The target was a HEAT repeat-containing protein from Streptomyces.

Target sequence: MRRAVLDPDARIRYHARATLYARGHTDLAPRVYRDALAPASVPDATAIGALGGLADPGGACDVPRILDFTAHPKARVRAEAWRALSILDPRELGRRADRLAADPSDKVRRHLPGPRAD

Starting minibinder: MSRLEKKIVVIIYYIEVLIEFYRELGELEGEDPNPLSDEDLEAIVYFVIDTFDDDFDDFIDDFFDDD

Here is the predicted structure of the unmutated complex.
Amino acid sequence: MRRAVLDPDARIRYHARATLYARGHTDLAPRVYRDALAPASVPDATAIGALGGLADPGGACDVPRILDFTAHPKARVRAEAWRALSILDPRELGRRADRLAADPSDKVRRHLPGPRAD
Amino acid sequence: MSRLEKKIVVIIYYIEVLIEFYRELGELEGEDPNPLSDEDLEAIVYFVIDTFDDDFDDFIDDFFDDD
Repeated sequence: MRRAVLDPDARIRYHARATLYARGHTDLAPRVYRDALAPASVPDATAIGALGGLADPGGACDVPRILDFTAHPKARVRAEAWRALSILDPRELGRRADRLAADPSDKVRRHLPGPRAD
Repeated sequence: MSRLEKKIVVIIYYIEVLIEFYRELGELEGEDPNPLSDEDLEAIVYFVIDTFDDDFDDFIDDFFDDD
């Protein structure tokens, strides 16, 4: 159950969450994501799944933790963190647009608001 | 690996992950998950079919993409 909820593949995460919700387990997925992100060191695949998944059920309380991952060494993790931020707190993303624009990865920079310059 | 082999790998992966998901969910709910119910198996089958009917080629690229 935890594996599917945290899977790096968004289709699997969505199916798992939808099934848990339909069976009345509405708090399991958000708790799994928050618990997965809580340790100081989080495996890259886990961070990708948890950040990607948290964007749907998350809220303002999750923003400080998501911000920690916008500086992560792996581009895919940073990209998922910025995506989650764009959904959960677009104003906070806007305040950090210069940092996002300076990211070396095109995959990360595509979350920059407005037209992209390549 | 060929395009078809990549698709087969992804389908097998989905089936394995979802079998384990439904097994653990049955255990959480206090049921014997062996064998999985017909309803759970059907849900896995429909998930795989829906994947196959979408832009599966684009998904394969994402699944095997390394950054």

Every structure and every effect on binding described here was predicted by computation, not measured.

## Design 1: position 25

There was reason to expect that the first swap, Leu25→Tyr, made binding weaker. Leu25, in the binder's first helix, had rested against the target's Arg23. Tyrosine kept that contact and also reached the target's Leu20 and His25, but the salt bridge from the binder's Glu29 to Arg23 disappeared. The larger ring may have crowded this corner, so we stayed with the starting design.

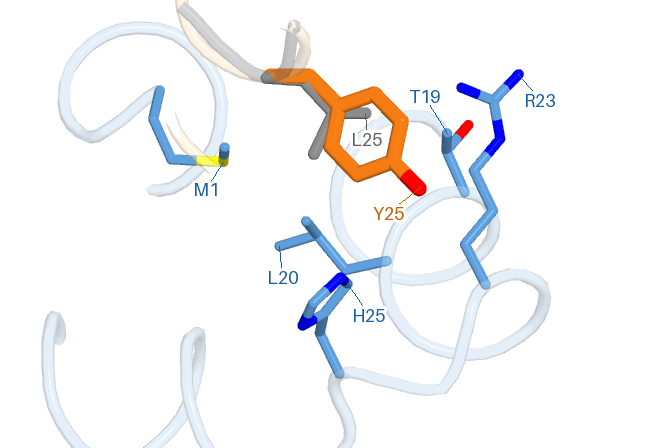
Leu25→Tyr near the target's Leu20, Arg23 and His25, with the old side chain gray, the new one orange and target residues blue. Here and below, any dashes link polar atoms that lie close in one sampled model; the text counts only contacts that most of the models share.

## Design 2: positions 13 and 29

Tyr13→Val with Glu29→Trp was predicted to impair binding severely. Both sat in the first helix. Tyr13 had hydrogen-bonded to the target's Asp7 and packed against Asp7 and Ile12, while Glu29 had paired with the target's Arg23 and hydrogen-bonded to its His25. Valine has no hydroxyl and tryptophan no charge, so either could have removed an anchor, but the variant could not be placed reliably on the target.

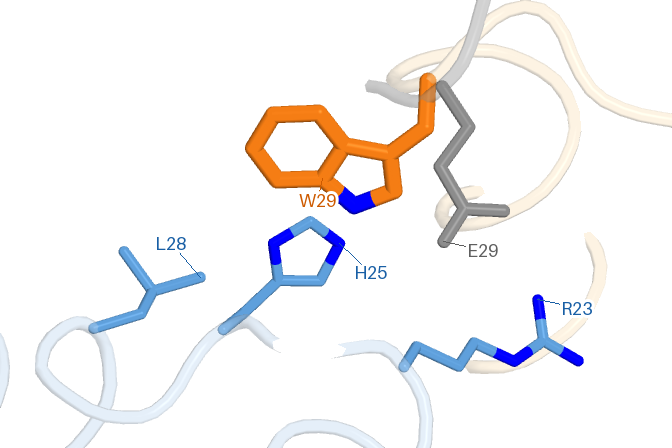
Glu29→Trp with the target's Arg23, His25 and Leu28.

## Design 3: positions 25, 47, 59 and 65

The predicted outcome of Leu25→Asn, Phe47→Ile, Phe59→Met and Asp65→Met was a large loss of binding. In the second helix, Phe47 had covered the target's Arg11, Ile12 and His15, and Phe59 its Asp9 and Arg11. Leu25 had lain on the target's Arg23, and Asp65, in a loop, had no lasting contact. Shrinking several hydrophobic contacts at once may have been too much, though no trustworthy complex emerged to show it.

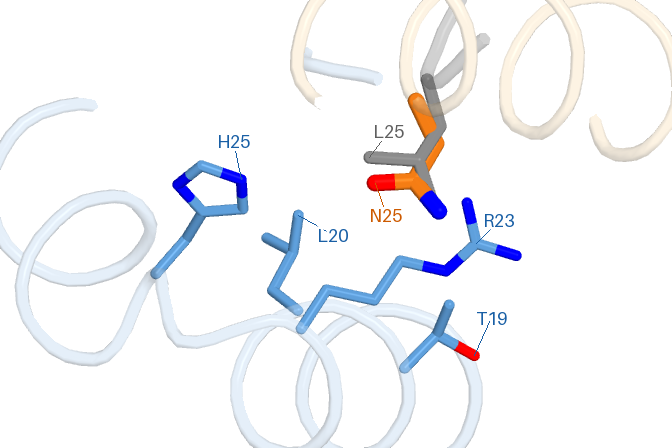
Leu25→Asn with the target's Thr19, Leu20, Arg23 and His25.

## Design 4: positions 21, 29, 51 and 55

For Phe21→Leu, Glu29→Gln, Thr51→Tyr and Asp55→Tyr, the computed effect on binding was strongly unfavorable, and the binder's placement became uncertain. Phe21 had nestled among the target's Met1, Ala4, Ala16, Thr19 and Leu20, a mostly nonpolar patch that leucine might fill less well. Glutamine removed the charge facing the target's Arg23, and two bulky rings replaced second-helix residues that had only grazed its Arg11. No single swap could be blamed.

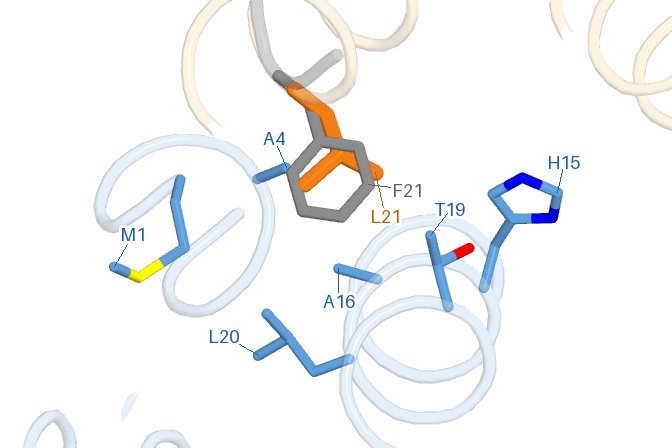
Phe21→Leu with the target's Met1, Ala4, Ala16, Thr19 and Leu20.

## Design 5: positions 8 and 45

When we examined Ile8→Gln with Val45→Glu, predicted binding was level with the best design so far. These residues, one in each helix, had no steady contact with the target before or after, which probably explained why polar replacements mattered so little. Neither was kept.

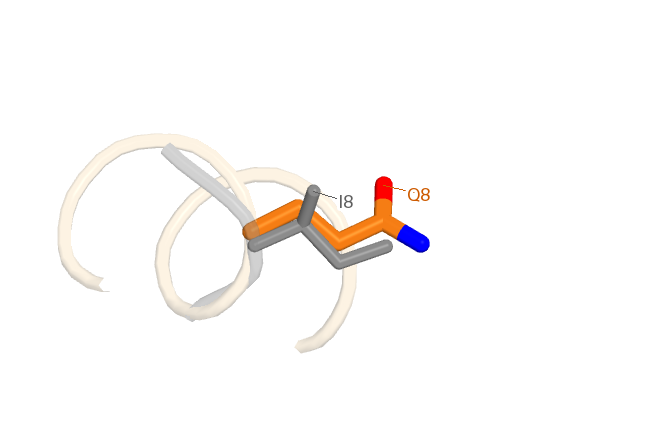
Ile8→Gln, with no target residue close enough to draw.

## Design 6: positions 35 and 54

Pro35→Glu with Asp54→Glu was expected to bind about as well as the best design so far. Loop position 35 stayed out of contact, while the longer acid at 54, in the second helix, reached the target's Arg11. The binder's Glu20 also paired with the target's Arg3, and the backbone of its Asp67 hydrogen-bonded to the target's Lys74. Such polar contacts may barely repay the cost of displacing water, and we carried neither swap forward.

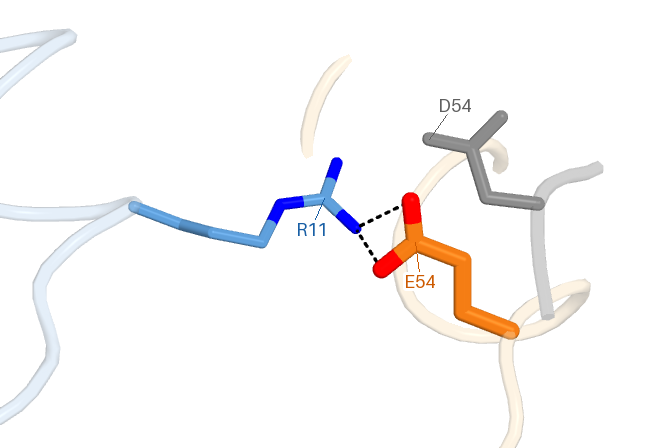
Asp54→Glu with the target's Arg11.

## Design 7: position 51

There was reason to expect weaker binding from Thr51→Trp. Threonine had only brushed the target's Arg11, whereas tryptophan packed against both Arg11 and Asp9. The binder's Asp55 gained a salt bridge to Arg11, and its Tyr14 a hydrogen bond to the target's Asp7. But the binder's Tyr13 lost its hold on the target's Asp7 and Ile12, suggesting that the big ring won its contacts by displacing more useful ones.

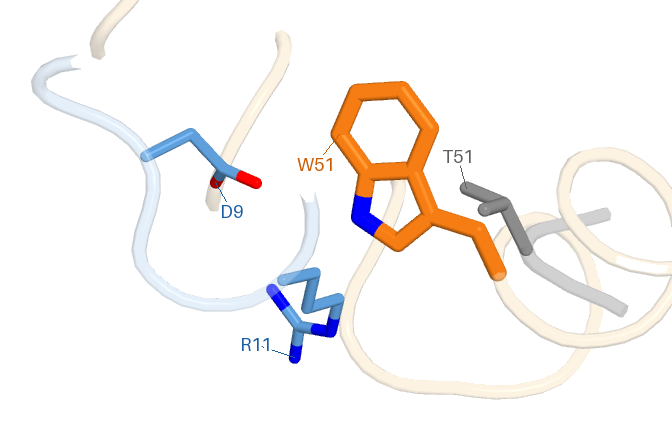
Thr51→Trp with the target's Asp9 and Arg11.

## Design 8: position 24

Glu24→Trp probably made no difference to predicted binding. This first-helix glutamate had touched the target's Met1 and hydrogen-bonded to its backbone. Tryptophan gave up that bond and spread over the target's Met1, Arg2, Leu20 and Leu28, while the binder's Phe21 lost touch with Met1. Gains and losses seemed to cancel, and glutamate stayed.

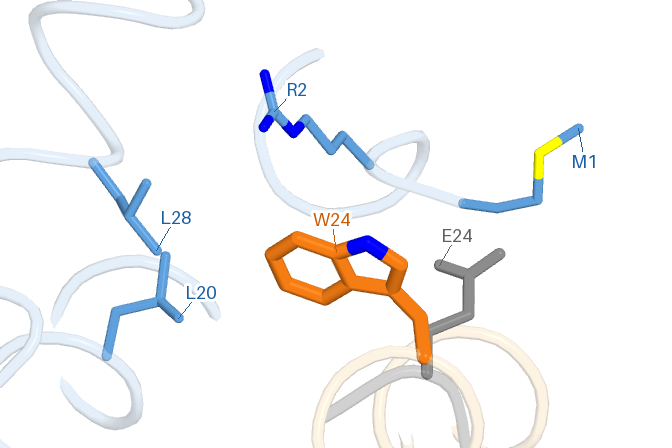
Glu24→Trp with the target's Met1, Arg2, Leu20 and Leu28.

## Design 9: position 17

The modelled outcome of Val17→Ala was no real change in binding. From the first helix, valine had touched the target's Arg3, Ala4 and Ile12, while alanine reached only Arg3. A new salt bridge from the binder's Glu20 to that arginine may have compensated, or valine's extra packing may have been worth little. We retained valine.

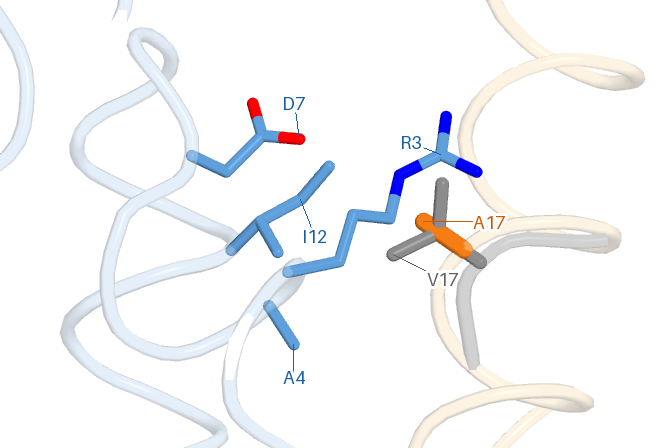
Val17→Ala with the target's Arg3, Ala4, Asp7 and Ile12.

## Design 10: position 29

For Glu29→Gln on its own, the predicted effect on binding was neutral. The amide replaced the salt bridge to the target's Arg23 with a hydrogen bond and let go of its His25, while the binder's Glu20 again paired with the target's Arg3. A charge at 29 therefore seemed dispensable, and this swap alone was unlikely to explain design 4. It was not adopted.

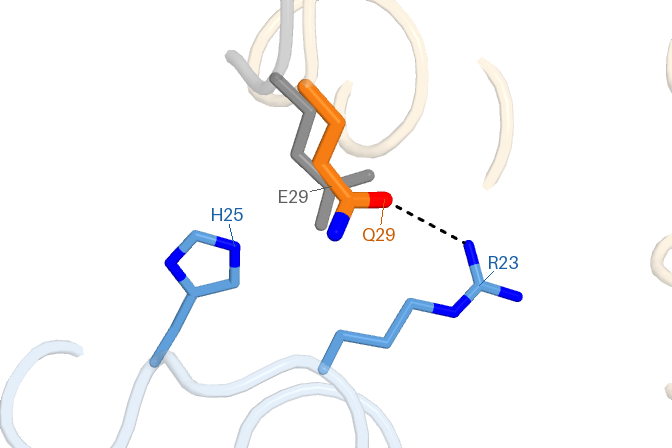
Glu29→Gln with the target's Arg23 and His25.

## Design 11: position 59

With Phe59→Ile, we found a predicted gain in binding over the best design so far. The ring had packed against the target's Asp9 and Arg11, whereas isoleucine touched only Arg11, and the binder's Val17 lost contact with the target's Arg3. The contacts did not explain the gain, although a smaller hydrophobic side chain might sit more comfortably along the arginine. This became the best design so far.

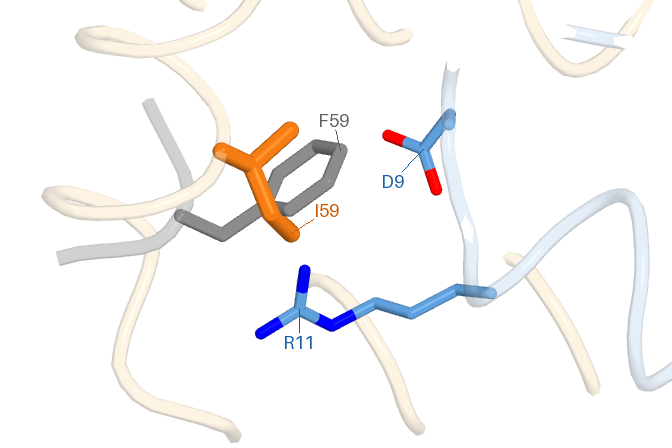
Phe59→Ile with the target's Asp9 and Arg11.

## Design 12: positions 25 and 29

Leu25→Gly with Glu29→Leu was predicted to bind less well than the best design so far. Glycine offered the target's Arg23 nothing, and leucine traded glutamate's polar bonds for packing on the target's His25 and Leu28. Contacts shifted elsewhere too, with the binder's Phe47 leaving the target's Ile12. Taking two partners from Arg23 may have been costly, and glycine also tends to destabilize helices.

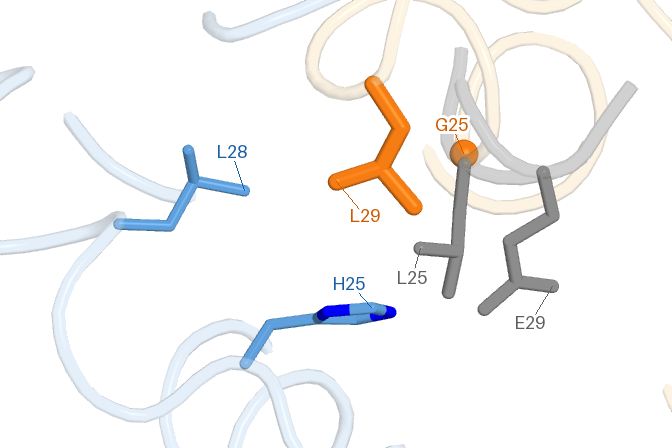
Leu25→Gly and Glu29→Leu with the target's His25 and Leu28, the old binder laid onto the new pose.

## Design 13: positions 47 and 65

There was reason to expect that Phe47→Asn with Asp65→Tyr made binding far weaker. The small, polar asparagine held none of the ring's contacts with the target's Arg11, Ile12 and His15. In the loop, Tyr65 packed against the target's Lys107, which aspartate had only skimmed. Losing the ring looked the likelier cause, though the swaps were not separated.

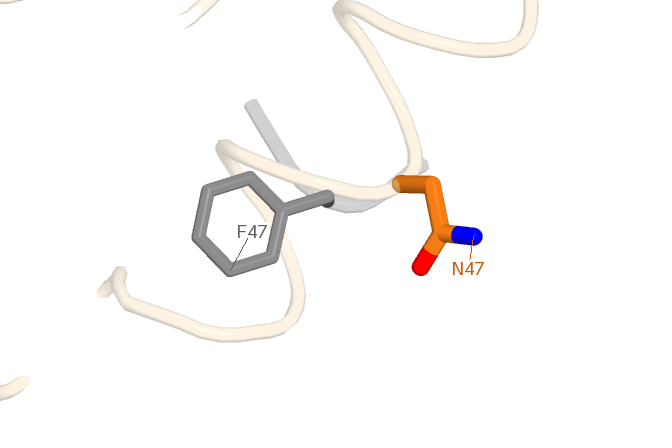
Phe47→Asn, the old binder laid onto the new pose, with no target residue close enough to draw.

## Design 14: positions 14, 22, 28 and 59

Tyr14→Arg, Tyr22→Leu, Leu28→Phe and Ile59→Glu together were expected to impair binding. Tyr14, in the first helix, had hydrogen-bonded to the target's Asp9 and packed on Asp9 and Ile12. Arginine formed a salt bridge with Asp9 but brought its positive charge close to the target's Arg11. Leu22 lost tyrosine's hydrogen bond to the target's His15 and most of its packing on Thr19.

Meanwhile, Phe28 extended leucine's contact with the target's His25 to its Met1 and Leu28, and Glu59 added a salt bridge to Arg11. Repulsion and the loss at 22 may have outweighed these additions.

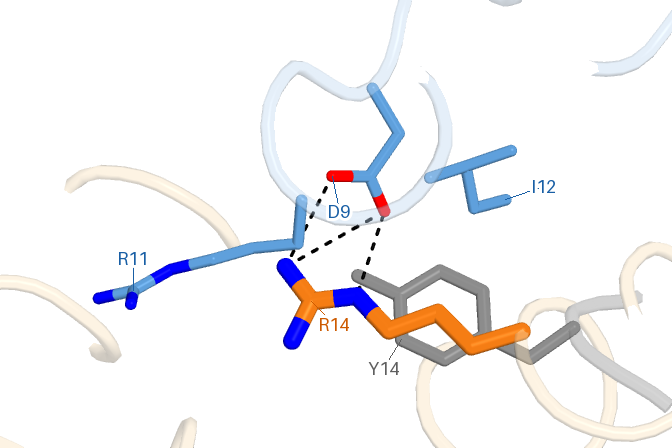
Tyr14→Arg with the target's Asp9, Arg11 and Ile12.

## Design 15: positions 18, 21, 25 and 47

The computed outcome of Leu18→Asn, Phe21→Leu, Leu25→Ala and Phe47→Tyr was a steep loss of binding. The three first-helix swaps trimmed hydrophobic side chains that had faced the target's His15, the patch around its Ala16 and Leu20, and its Arg23, respectively. The fourth added a hydroxyl to the ring beside the target's Arg11 and His15. Too little nonpolar surface may have remained, but there was no dependable model of the complex to check.

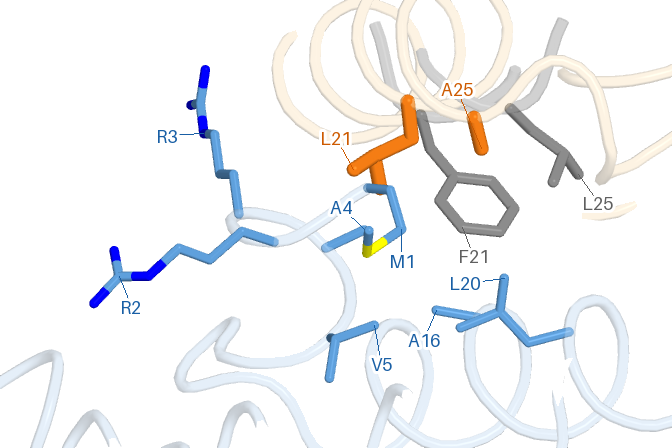
Phe21→Leu and Leu25→Ala, laid onto the earlier design's pose, with the target's Met1, Ala4, Ala16 and Leu20.

## Design 16: positions 17 and 43

For Val17→Gln with Ala43→Tyr, the predicted effect on binding was unfavorable. Glutamine kept valine's contact with the target's Ile12 but lost Ala4, and Tyr43, in the second helix, scarcely met the target's His15, just like alanine. A new salt bridge from the binder's Asp62 to the target's Arg11 did not make up the difference. Since alanine had been tolerated at 17, a longer, polar side chain may have suited that spot poorly, though Tyr43 could also have contributed.

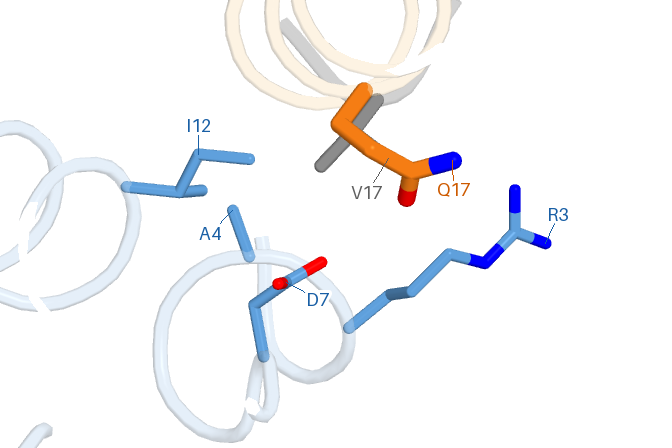
Val17→Gln with the target's Arg3, Ala4, Asp7 and Ile12.

## Design 17: positions 24 and 46

Examining Glu24→Asp with Tyr46→Asp, we saw a predicted gain in binding. The shorter acid at 24 still touched the target's Met1 and bonded to its backbone, while position 46, in the second helix, stayed out of contact. The changes lay elsewhere: the binder's Asp62 paired with the target's Arg11, its Phe63 met Asp9, and its Val17 returned to Arg3, while some packing on the target's Ile12 and His15 was lost. Extra negative charge may have suited this arginine-rich surface, but neither swap could be credited alone. Both entered the best design so far.

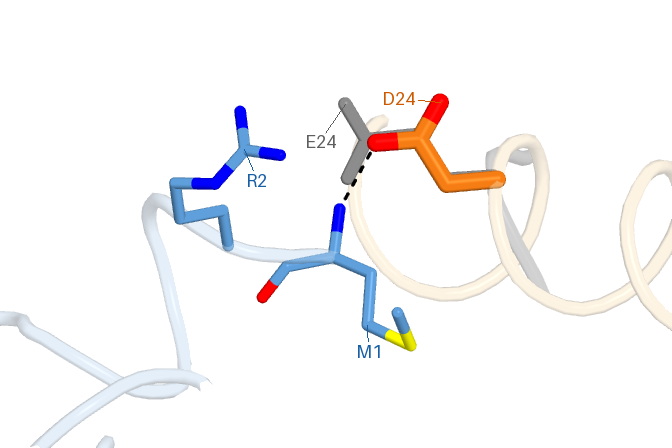
Glu24→Asp with the target's Met1 and Arg2.

## Design 18: positions 3, 10, 14 and 56

The variant with Arg3→Tyr, Val10→Ala, Tyr14→Trp and Phe56→Gly was predicted to bind better than the best design so far. Only position 14 made steady contact with the target. Tryptophan gave up the hydrogen bond to the target's Asp9 but lay across Asp9, Arg11 and Ile12, and the binder's Thr51 and Asp55 settled against Arg11. Against that, the binder's Tyr13 left Ile12, its Phe63 left Asp9, and its Asp62 drew near that same acid.

A broad ring suits the flat, charged end of an arginine, so closer packing around Arg11 was a plausible cause, though the other swaps may have helped. We carried all four forward.

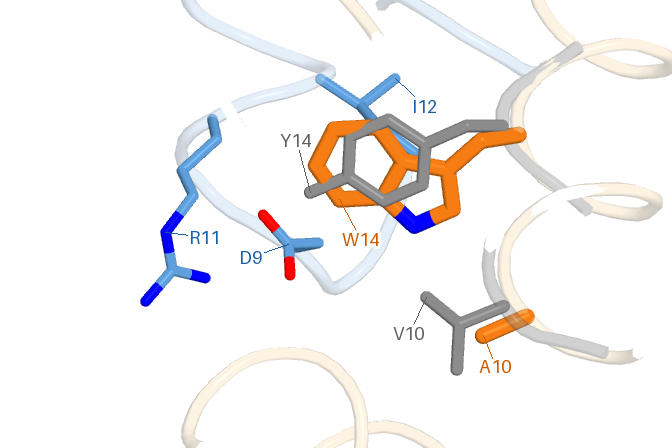
Tyr14→Trp and Val10→Ala with the target's Asp9, Arg11 and Ile12.

## Design 19: positions 8 and 66

There was reason to expect that Ile8→Gln with Asp66→Asn left binding neither stronger nor weaker. Neither the first-helix position nor the loop position had a lasting contact with the target, before or after. Neither swap was kept.

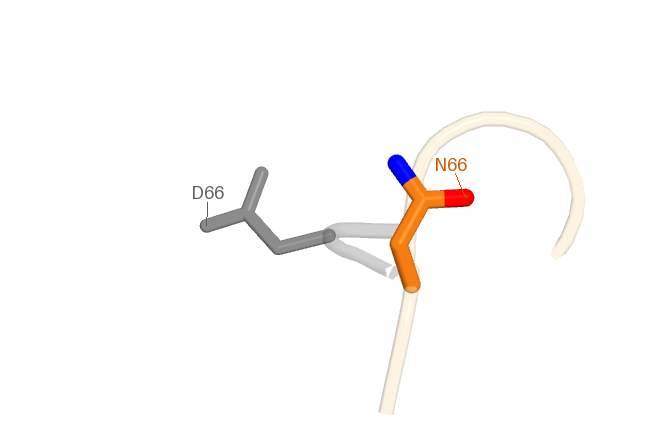
Asp66→Asn, with no target residue close enough to draw.

## What the target asked of a binder

Design 18 was the best overall, with a confidently modelled interface and far better predicted binding than the start. It combined Phe59→Ile, the Glu24→Asp and Tyr46→Asp pair, and Arg3→Tyr, Val10→Ala, Tyr14→Trp and Phe56→Gly.

Final minibinder: MSYLEKKIVAIIYWIEVLIEFYRDLGELEGEDPNPLSDEDLEAIVDFVIDTFDDDGDDIIDDFFDDD

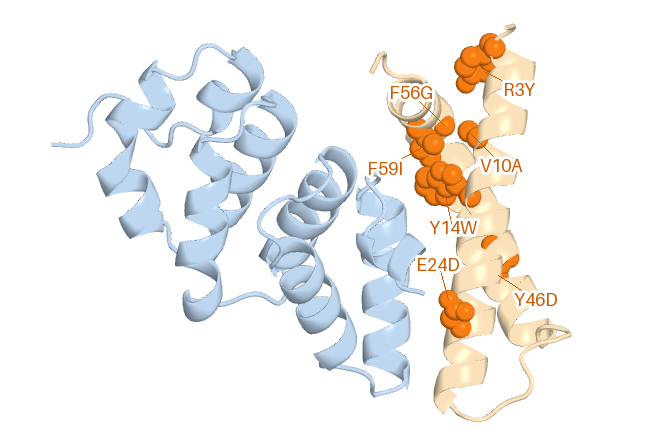
The final complex, with the target pale blue, the binder pale orange and side chains that differ from the start as orange spheres.

Along the binder's first helix, the predictions favored Phe21 in the target's patch around Ala4, Ala16 and Leu20, and a medium-sized hydrophobic residue, Leu25, against its Arg23. The binder's Tyr13 and Tyr22 supplied hydrogen bonds to the target's Asp7 and His15, and its Glu20, Glu29 and Asp40 met the target's Arg3 or Arg23. There was some freedom: position 17 accepted valine or alanine, 24 an acid or tryptophan, and 29 glutamate or glutamine.

Around the target's Arg11, the predictions favored close packing by the binder's Trp14, Phe47, Thr51 and Ile59, with Asp55 and Asp62 as charge partners. Of these, isoleucine at 59 was the only swap predicted to help on its own. The case for Tyr13, Trp14, Phe21, Tyr22 and Phe47 rested on swaps made in groups.

The predictions argued against tyrosine at 25 and tryptophan at 51 and, less certainly, against shrinking 21, 25 or 47, a long polar residue at 17, or a positive charge beside the target's Arg11. Extra contacts often brought no predicted benefit, especially when they came at the expense of those already in place.